# Nanobody mutants against a YkgJ family cysteine cluster protein

The target was the YkgJ family cysteine cluster protein of Desulfomonile tiedjei, possibly a single domain of it.

Target sequence: MLTGEQLIPRLAELYDTIDSTYKAAIDQAGFSCAGCDGVKCCTVDLVLHTSIEMLYLRRGFNTLEPHIRTQIAQRSDRIVRYKRQNPLGEEYRSAVCAANFDGLCSLYRHRPMICRLAGIPHIIFRPDGRAVESGGCTRYEQDIRPGCPGLQLDRTPFYRELARMEMEMIEARGSRTPARTIAEVLAGNSEHFLF

Starting nanobody, numbered sequentially rather than by an antibody scheme: QVQLQESGGGLVQAGGSLRLSCAASGSSFIILITGWYRQAPGKEREFVAAIFLDGDTVYADSVKGRFTISRDNAKNTVYLQMNSLKPEDTAVYYCAVLLPTADGIVYWGQGTQVTVSS

Modelled complex:
């Protein structure tokens, strides 16, 4: 039987593969975040993450100093409130991730897949054959894309591996855990959420 | 590019119901959020309801329990079912969408008038 705890090493191995693939892509493109304030990549809490990703994120969160955890929880509560009040409003769309402190991620080693791919264009091919594309950040689109117009990171293999782990968790638990945003996972009332 | 067309507005008596439609058209796109907003004369535009790509929904407190947002993926259309309408629901209702693009621009429809008489 595979529990979320037993899948963590497999997730960590996937994260290493993602980081290596990203490194190779940015080296090929000549892309660097040097001189960037590190904030714009952390301004969209729209992505829903898998149960195993969020379990791992919560484990990182639980190792933080209590006052940092309190600040993250309060910021997360604010982001969830913005979402409830006006999900297409500027307050939500421009909200900085609760884990970002002055451009630095306090949960860097526990980042979900999408956070590890931030900044460069990527593509995913869905099971029905549809391609879903995402562009690079503003800096990439201005400085790199004109000289490298075809570069995209294909994240389909990473998504497939996450989906396999999610299915294994569902089978072991006997039920689906809803996908969540980072703010929803780190909000103050989420401490009792079962993964 | 995406084009949005609202329909279903009109005049209705208090306590009545209307269903608004927002049809999206254009070349291949994925919509992350579809929202309904409204603007009464002399007031700021305010949030009403939204539906996310995964089917999650959010409602303003003033409409919760009376309005229901839903989506028909085959028709690429989002609906707002408005029940137990009140005179204070009178407004121009706008559809808005967010696409997964680097620019993060929200696309707006032209609006449809809803008038609730007492």
């Amino acid at each position: 039987m595979l529990t979320g705890e037993q899948l963590i090493p497999r997730l960590a191995e996937l994260y290493d593969t993602i980081d290596s693939t990203y490194k190779a892509a940015i080296d090929q493109a000549g892309f660097s975040c040097a001189g960037c304030d590190g904030v714009k990549c952390c301004t969209v809490d729209l992505v829903l993450h898998t149960s195993i990703e969020m379990l791992y994120l919560r484990r990182g969160f639980n190792t933080l100093e209590p006052h940092i955890r309190t600040q993250i929880a309060q910021r997360s509560d604010r982001i969830v409130r913005y979402k409830r009040q006006n999900p297409l409003g500027e307050e939500y769309r421009s909200a900085v991730c609760a884990a970002n402190f002055d451009g630095l991620c306090s949960l860097y080693r526990h980042r979900p897949m999408i956070c590890r791919l931030a900044g460069i264009p990527h593509i995913i091919f869905r099971p029905d054959g549809r391609a879903v594309e995402s562009g690079g950040c503003t800096r990439y689109e201005q400085d790199i894309r004109p000289g490298c117009p075809g570069l995209q990171l294909d994240r389909t293999p990473f998504y497939r591996e996450l989906a396999r782990m999610e299915m294994e968790m569902i089978e072991a638990r006997g039920s689906r855990t809803p996908a969540r945003t980072i703010a929803e996972v780190l909000a103050g009332n989420s401490e009792h959420f079962l993964f | 590019q995406v084009q949005l067309q609202e329909s279903g507005g009109g005049l209705v008596q208090a306590g009545g119901s209307l269903r608004l439609s927002c049809a999206a058209s254009g070349s291949s796109f994925i919509i992350l959020i579809t929202g309904w907003y409204r603007q009464a004369p002399g007031k700021e535009r305010e949030f009403v309801a939204a539906i996310f790509l995964d089917g999650d929904t959010v409602y303003a407190d003033s409409v919760k329990g009376r309005f229901t947002i839903s989506r028909d993926n085959a028709k690429n259309t989002v609906y707002l079912q408005m029940n137990s309408l009140k005179p204070e629901d009178t407004a121009v209702y706008y559809c808005a969408v967010l696409l997964p693009t680097a620019d993060g621009i929200v696309y707006w429809g032209q609006g449809t008038q809803v008038t609730v008489s007492s």

All structures and effects on binding below were computer predictions, not measurements.

## 1. V58A/A96L/P100H/V106L

In the starting nanobody, V58 of CDR2 rested against target R84. In CDR3, A96 grazed target L88, P100 grazed E133, and V106 packed against L88 and R93. The mutant was predicted to bind more weakly and was dropped. It could not be placed reliably on the target, so its contacts were unknown and no single change could be blamed.

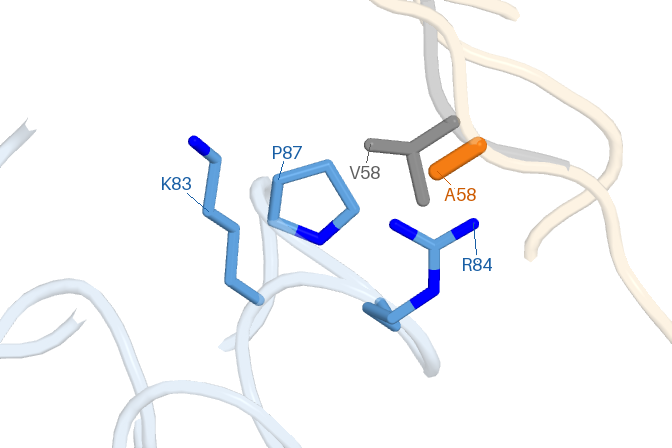
V58A beside target K83, R84 and P87, with the old side chain gray, the new one orange and target residues blue. In every panel, a dashed line is a polar contact in that particular model; a bond that most other predictions lack is treated as absent in the text.

## 2. I33T/D54L/V106I

Binder I33 in CDR1 lay against target P87 and L88, D54 in CDR2 against L48, and V106 against L88 and R93. This combination was expected to be a much weaker binder and was discarded. No dependable binding geometry emerged. A smaller, polar threonine may have suited the nonpolar P87 and L88 poorly, but that change was not tested alone.

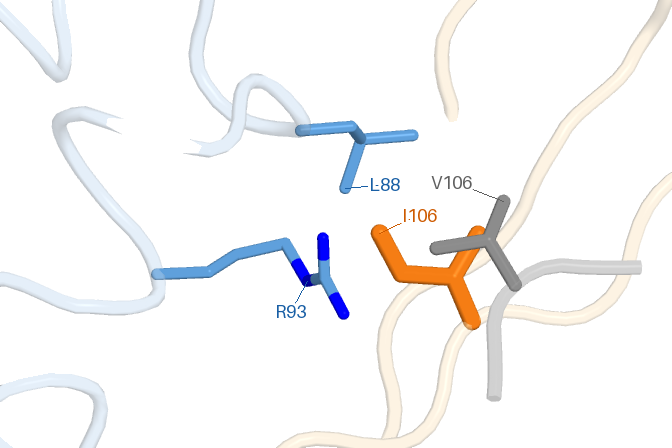
V106I with target L88 and R93.

## 3. G35V/D56G/A102I

Binder G35 in CDR1 and A102 in CDR3 lightly touched target L88 and G136, respectively. Binder D56 in CDR2 formed a salt bridge with target K83 but also sat near the like-charged E184. Predicted binding was far weaker, and the parent sequence stayed. With the mutant's placement uncertain, crowding by the branched side chains and loss of the salt bridge were only possible explanations.

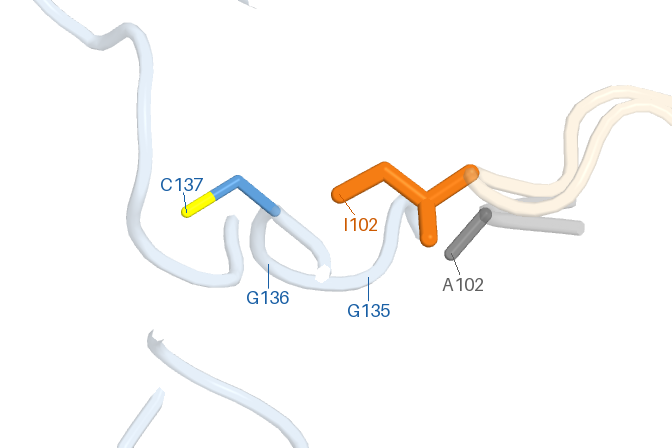
A102I near target G135, G136 and C137, with the mutant overlaid on the parent's pose.

## 4. T57I/P100D/T101S

Binder T57 in CDR2 and T101 in CDR3 had no lasting contact with the target, while P100 just reached target E133. The mutant was predicted to bind more tightly and became the parent sequence. None of the new residues touched the target consistently, and binder V106 lost its packing against target L88. The contacts did not explain the gain, although replacing a proline could have altered the shape of CDR3.

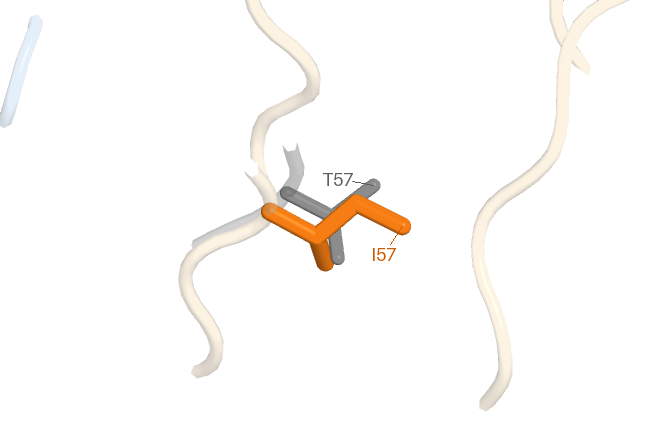
T57I, with no target residue close enough to be drawn.

## 5. I33L/A50P/F52Y/D56W

In the parent sequence, I33 packed against target L46, P87 and L88. In CDR2, A50 met target P87, F52 lay against L46, K83 and P87, and D56 paired with K83 near E184. A much weaker binder was expected from these changes, and none was kept. The model found no convincing arrangement for the complex. Reshaping three residues around target P87 at once may have spoiled the fit, and proline could also have distorted the binder's strand.

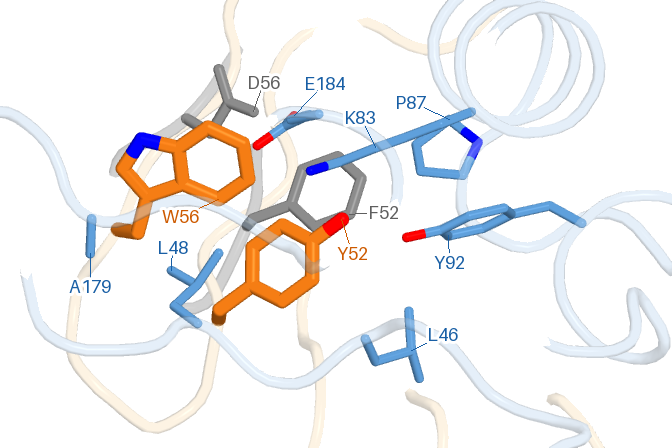
F52Y and D56W among target L46, L48, K83, P87 and E184.

## 6. D56R

Binder D56 sat between opposite charges on the target, attracted by K83 and repelled by E184. With arginine there, the nanobody was predicted to bind more tightly, and this became the parent sequence. R56 formed a salt bridge with target E184 and packed against L48, though it now lay near the like-charged K83. The long side chain probably gained more from reaching E184 and covering nonpolar surface than it lost beside K83.

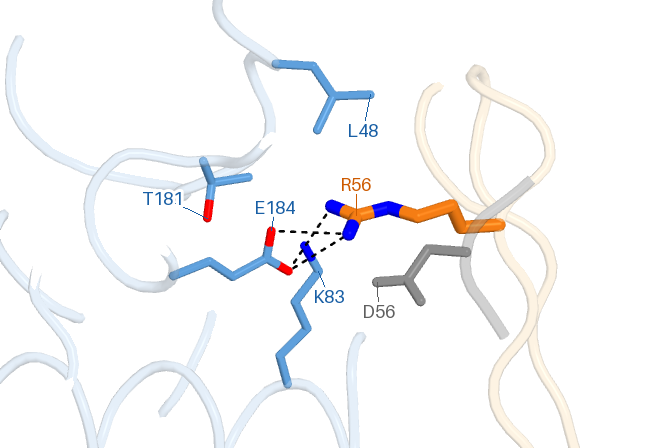
D56R with target L48, K83, T181 and E184.

## 7. R56L

This change replaced the binder arginine that paired with target E184 and leaned on L48, close to K83. The mutant was expected to be a weaker binder, so R56 stayed. Leucine only brushed target K83, keeping neither the salt bridge nor the L48 contact. Relieving the repulsion from K83 apparently did not make up for those losses.

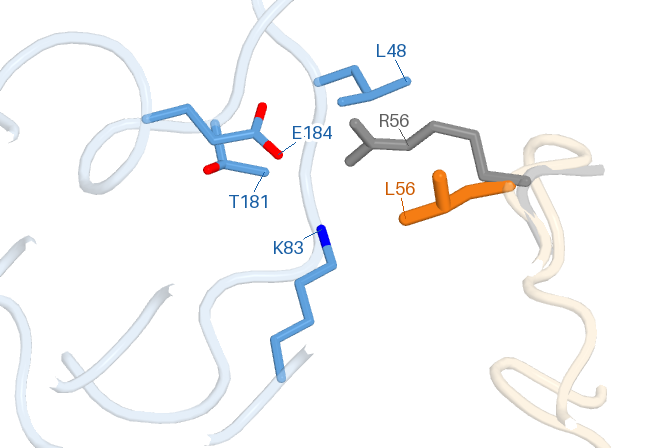
R56L with target L48, K83, T181 and E184.

## 8. A96W

Binder A96, at the base of CDR3, made only glancing contact with target L88. Tryptophan was predicted to weaken binding greatly and was rejected. The mutant had no trustworthy pose, so the cause could only be inferred: the large ring probably lacked room beside target L88 or disturbed the neighboring binder residues.

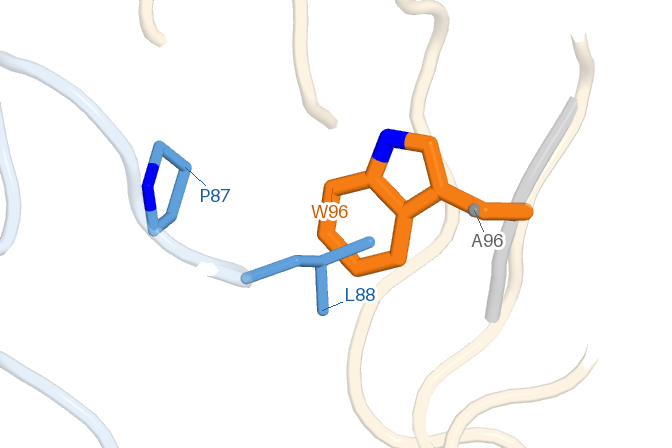
A96W near target P87 and L88, with the mutant overlaid on the parent's pose.

## 9. L53R/I57T/S101T/I105Q

None of these binder residues, L53 and I57 in CDR2 or S101 and I105 in CDR3, held a steady contact with the target. Two of the changes restored the original threonines. The mutant was expected to be a stronger binder and became the parent sequence. R53 grazed target V132, and the other three stayed clear. Replacing exposed hydrophobic side chains with polar ones may have helped, but the contacts offered little explanation and no change was isolated.

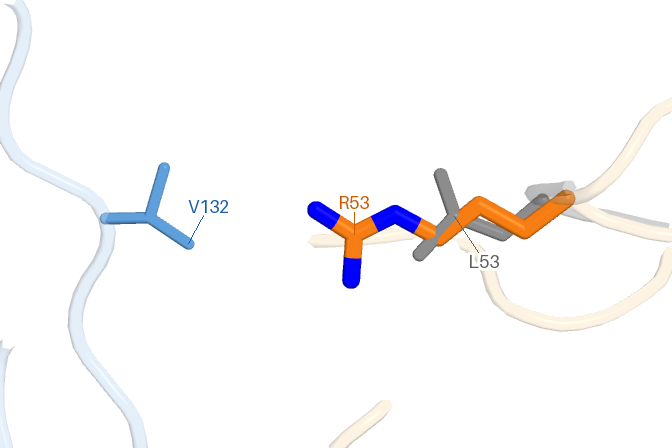
L53R beside target V132.

## 10. A102T

Binder A102 lightly touched target K40, G136, C137 and T138. Threonine left predicted binding about the same, and the parent sequence was retained. T102 packed against target T138, which suggested room for a slightly larger side chain but little to gain from it.

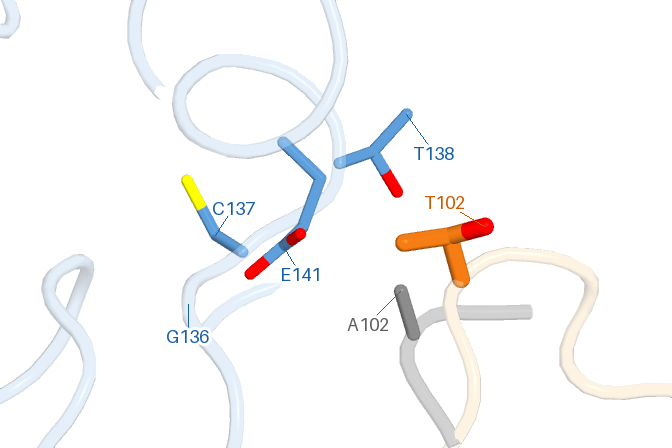
A102T with target G136, C137, T138 and E141.

## 11. G35A/R56G/V97I/L98F

Binder G35 and, in CDR3, V97 grazed target L88, while L98 packed against R93. Binder R56 now hydrogen-bonded to the backbone of target A179 as well as pairing with E184, close to the positive K83 and R180. The mutant was predicted to bind far more weakly and was set aside. A35 packed against target L88, I97 still grazed it and F98 still met R93, but G56 had no steady contact. Losing the arginine was a likely contributor, consistent with R56L, though the other changes may have added to the drop.

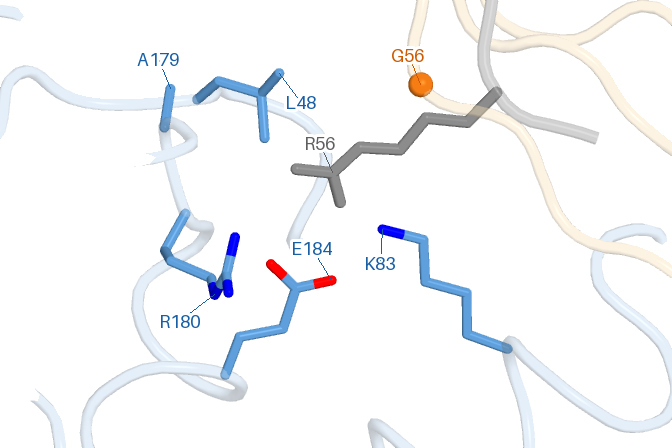
R56G with target L48, K83, A179, R180 and E184.

## 12. L32T

In CDR1, binder L32 packed against target L46. Weaker binding was predicted for the mutant, so leucine remained. T32 hardly reached target L46, and the shorter, more polar side chain probably gave up a useful hydrophobic contact.

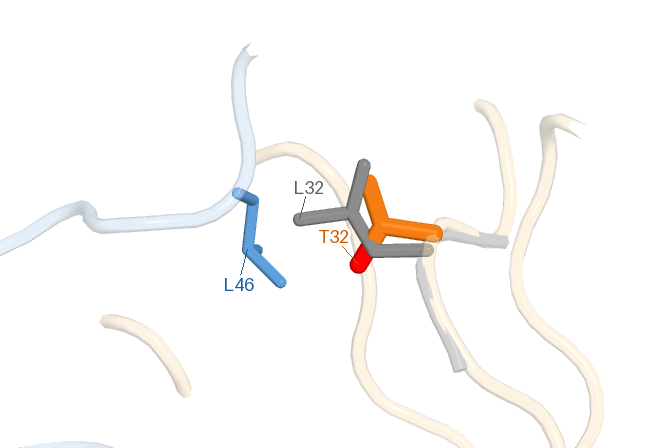
L32T beside target L46.

## 13. D103E

Binder D103 in CDR3 had no persistent partner on the target. The mutant was expected to bind about as well as the parent sequence and was not adopted. E103 found no partner either, so lengthening the side chain while keeping its charge seemed to matter little.

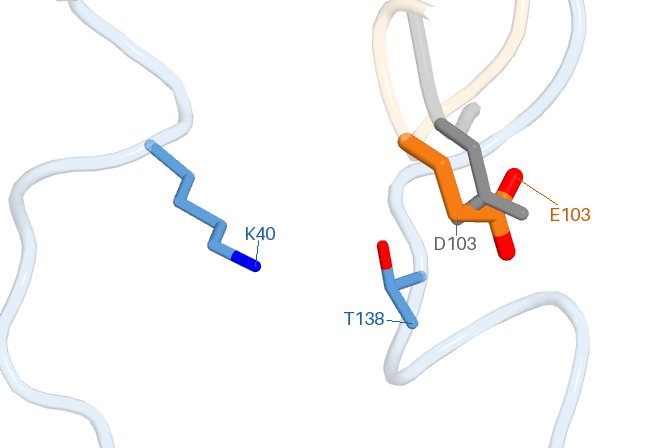
D103E near target K40 and T138.

## 14. R56E/L98K/A102L/D103Y

In the parent sequence, R56 engaged target E184 and the A179 backbone, and L98 lay against R93. Binder A102 skimmed target K40 and G136 to T138, while D103 made no steady contact. The mutant was expected to be a weaker binder and was not carried forward.

The nanobody shifted on the target. E56 paired with target K83 but sat near E184, as the original aspartate had. K98 packed against target L46 and L102 against I114, while Y103 lay on G136 and C137 and hydrogen-bonded to the G119 backbone. Elsewhere, binder S28 gained a hydrogen bond to the target A131 backbone, and binder I30 and L32 met target R126 and L48, respectively. Binder I33 lost target P87, and binder F52 lost L46. The new contacts apparently did not compensate for the old ones.

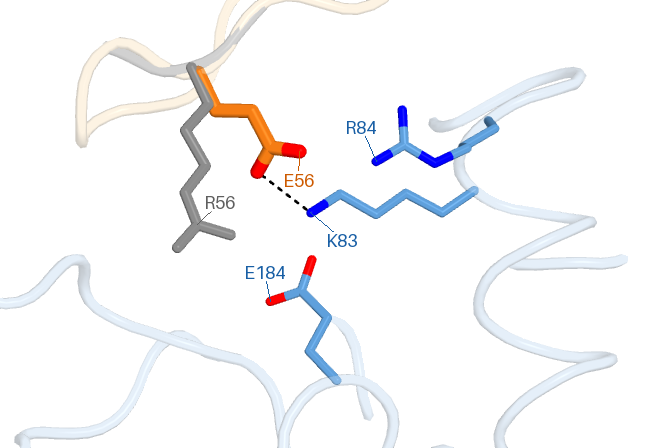
R56E with target K83, R84 and E184, with the parent overlaid on the mutant's pose.

## 15. A102S

This change returned to the binder alanine that lightly touched target K40, G136, C137 and T138. Predicted binding was essentially unchanged, and alanine stayed. S102 formed a hydrogen bond with target T138, perhaps worth little because both hydroxyls could otherwise bond to water.

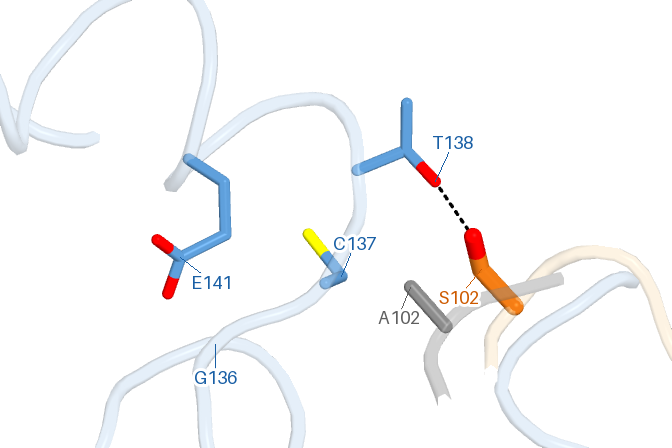
A102S with target G136, C137, T138 and E141.

## 16. F52L

The ring of binder F52 packed against target L46, K83 and P87. The leucine mutant was predicted to bind more weakly and was dropped. L52 touched the same residues, and binder V58 gained contact with target P87, so no lost partner explained the result. The broad aromatic ring may simply have filled the space better.

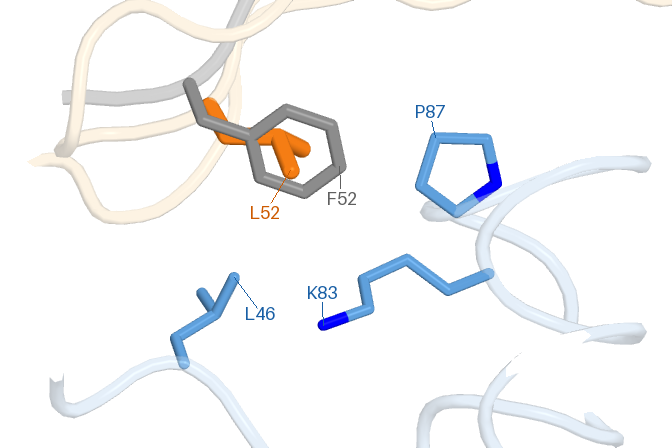
F52L with target L46, K83 and P87.

## 17. R56K/L98A/A102L

Binder R56 bonded to target E184 and the A179 backbone, L98 packed against R93, and A102 grazed K40 and G136 to T138. Together the changes were expected to give a much weaker binder, and the parent sequence stood.

The nanobody again moved. K56 lay near the like-charged target R180 without the E184 salt bridge, A98 barely reached L46 and L88, and L102 packed against I114 and H122. Binder V58 gained target P87, but binder F52 and D54 lost target L46 and L48, respectively. Both shifted mutants carried A102L, hinting that leucine drew CDR3 toward target I114, although both also altered positions 56 and 98.

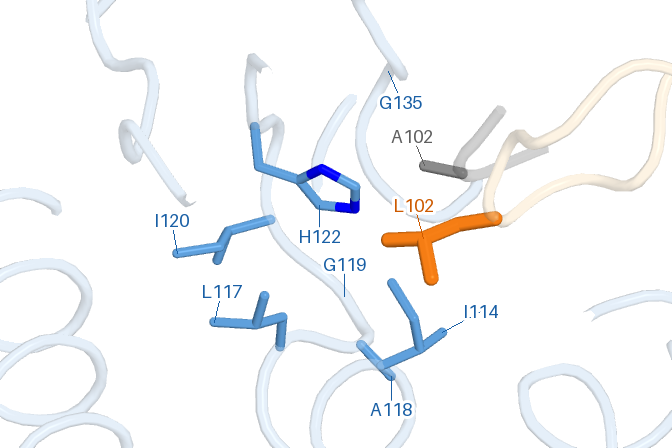
A102L among target I114, G119, H122 and G135, with the parent overlaid on the mutant's pose.

## Final design and what the target favored

The best design was mutant 9, which differed from the start by L53R/D56R/P100D/I105Q. It was predicted to bind much more tightly than the starting nanobody, with moderate confidence in the modelled interface.

Final sequence: QVQLQESGGGLVQAGGSLRLSCAASGSSFIILITGWYRQAPGKEREFVAAIFRDGRTVYADSVKGRFTISRDNAKNTVYLQMNSLKPEDTAVYYCAVLLDTADGQVYWGQGTQVTVSS

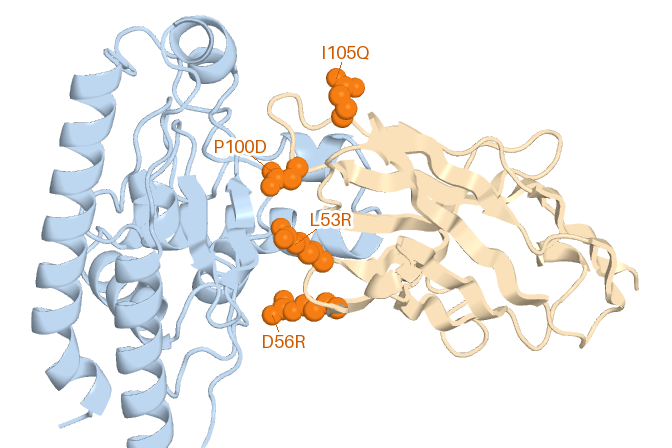
The final complex, with the target pale blue, the binder pale orange and side chains that differ from the start as orange spheres.

The predictions favored hydrophobic cover for target L46 and the N86 to L88 loop. Single changes supported leucine over threonine at binder position 32 and phenylalanine over leucine at 52. Binder I33 covered target L46, P87 and L88. From the framework, Y37 hydrogen-bonded to target N86 and the L88 backbone, and F47 packed against N86 and P87, though neither was varied. Binder L98 and V106 lay against target R93, V106 also against L88, V58 against R84, and D54 against L48.

The clearest single gain came from arginine at binder position 56, which reached target E184 and the A179 backbone despite nearby positive charges. Aspartate and leucine were less favorable there, and the other residues were tried only in combinations, all predicted to bind more weakly. R53, D100 and Q105 arrived in favorable groups but made little or no contact, leaving their individual value unknown.

Binder position 102 tolerated alanine, serine or threonine, and 103 either acidic residue. The predictions argued against tryptophan at 96, against shrinking 32, 52 or 56, and against combinations that traded away established packing on target L46 and P87 for contacts elsewhere.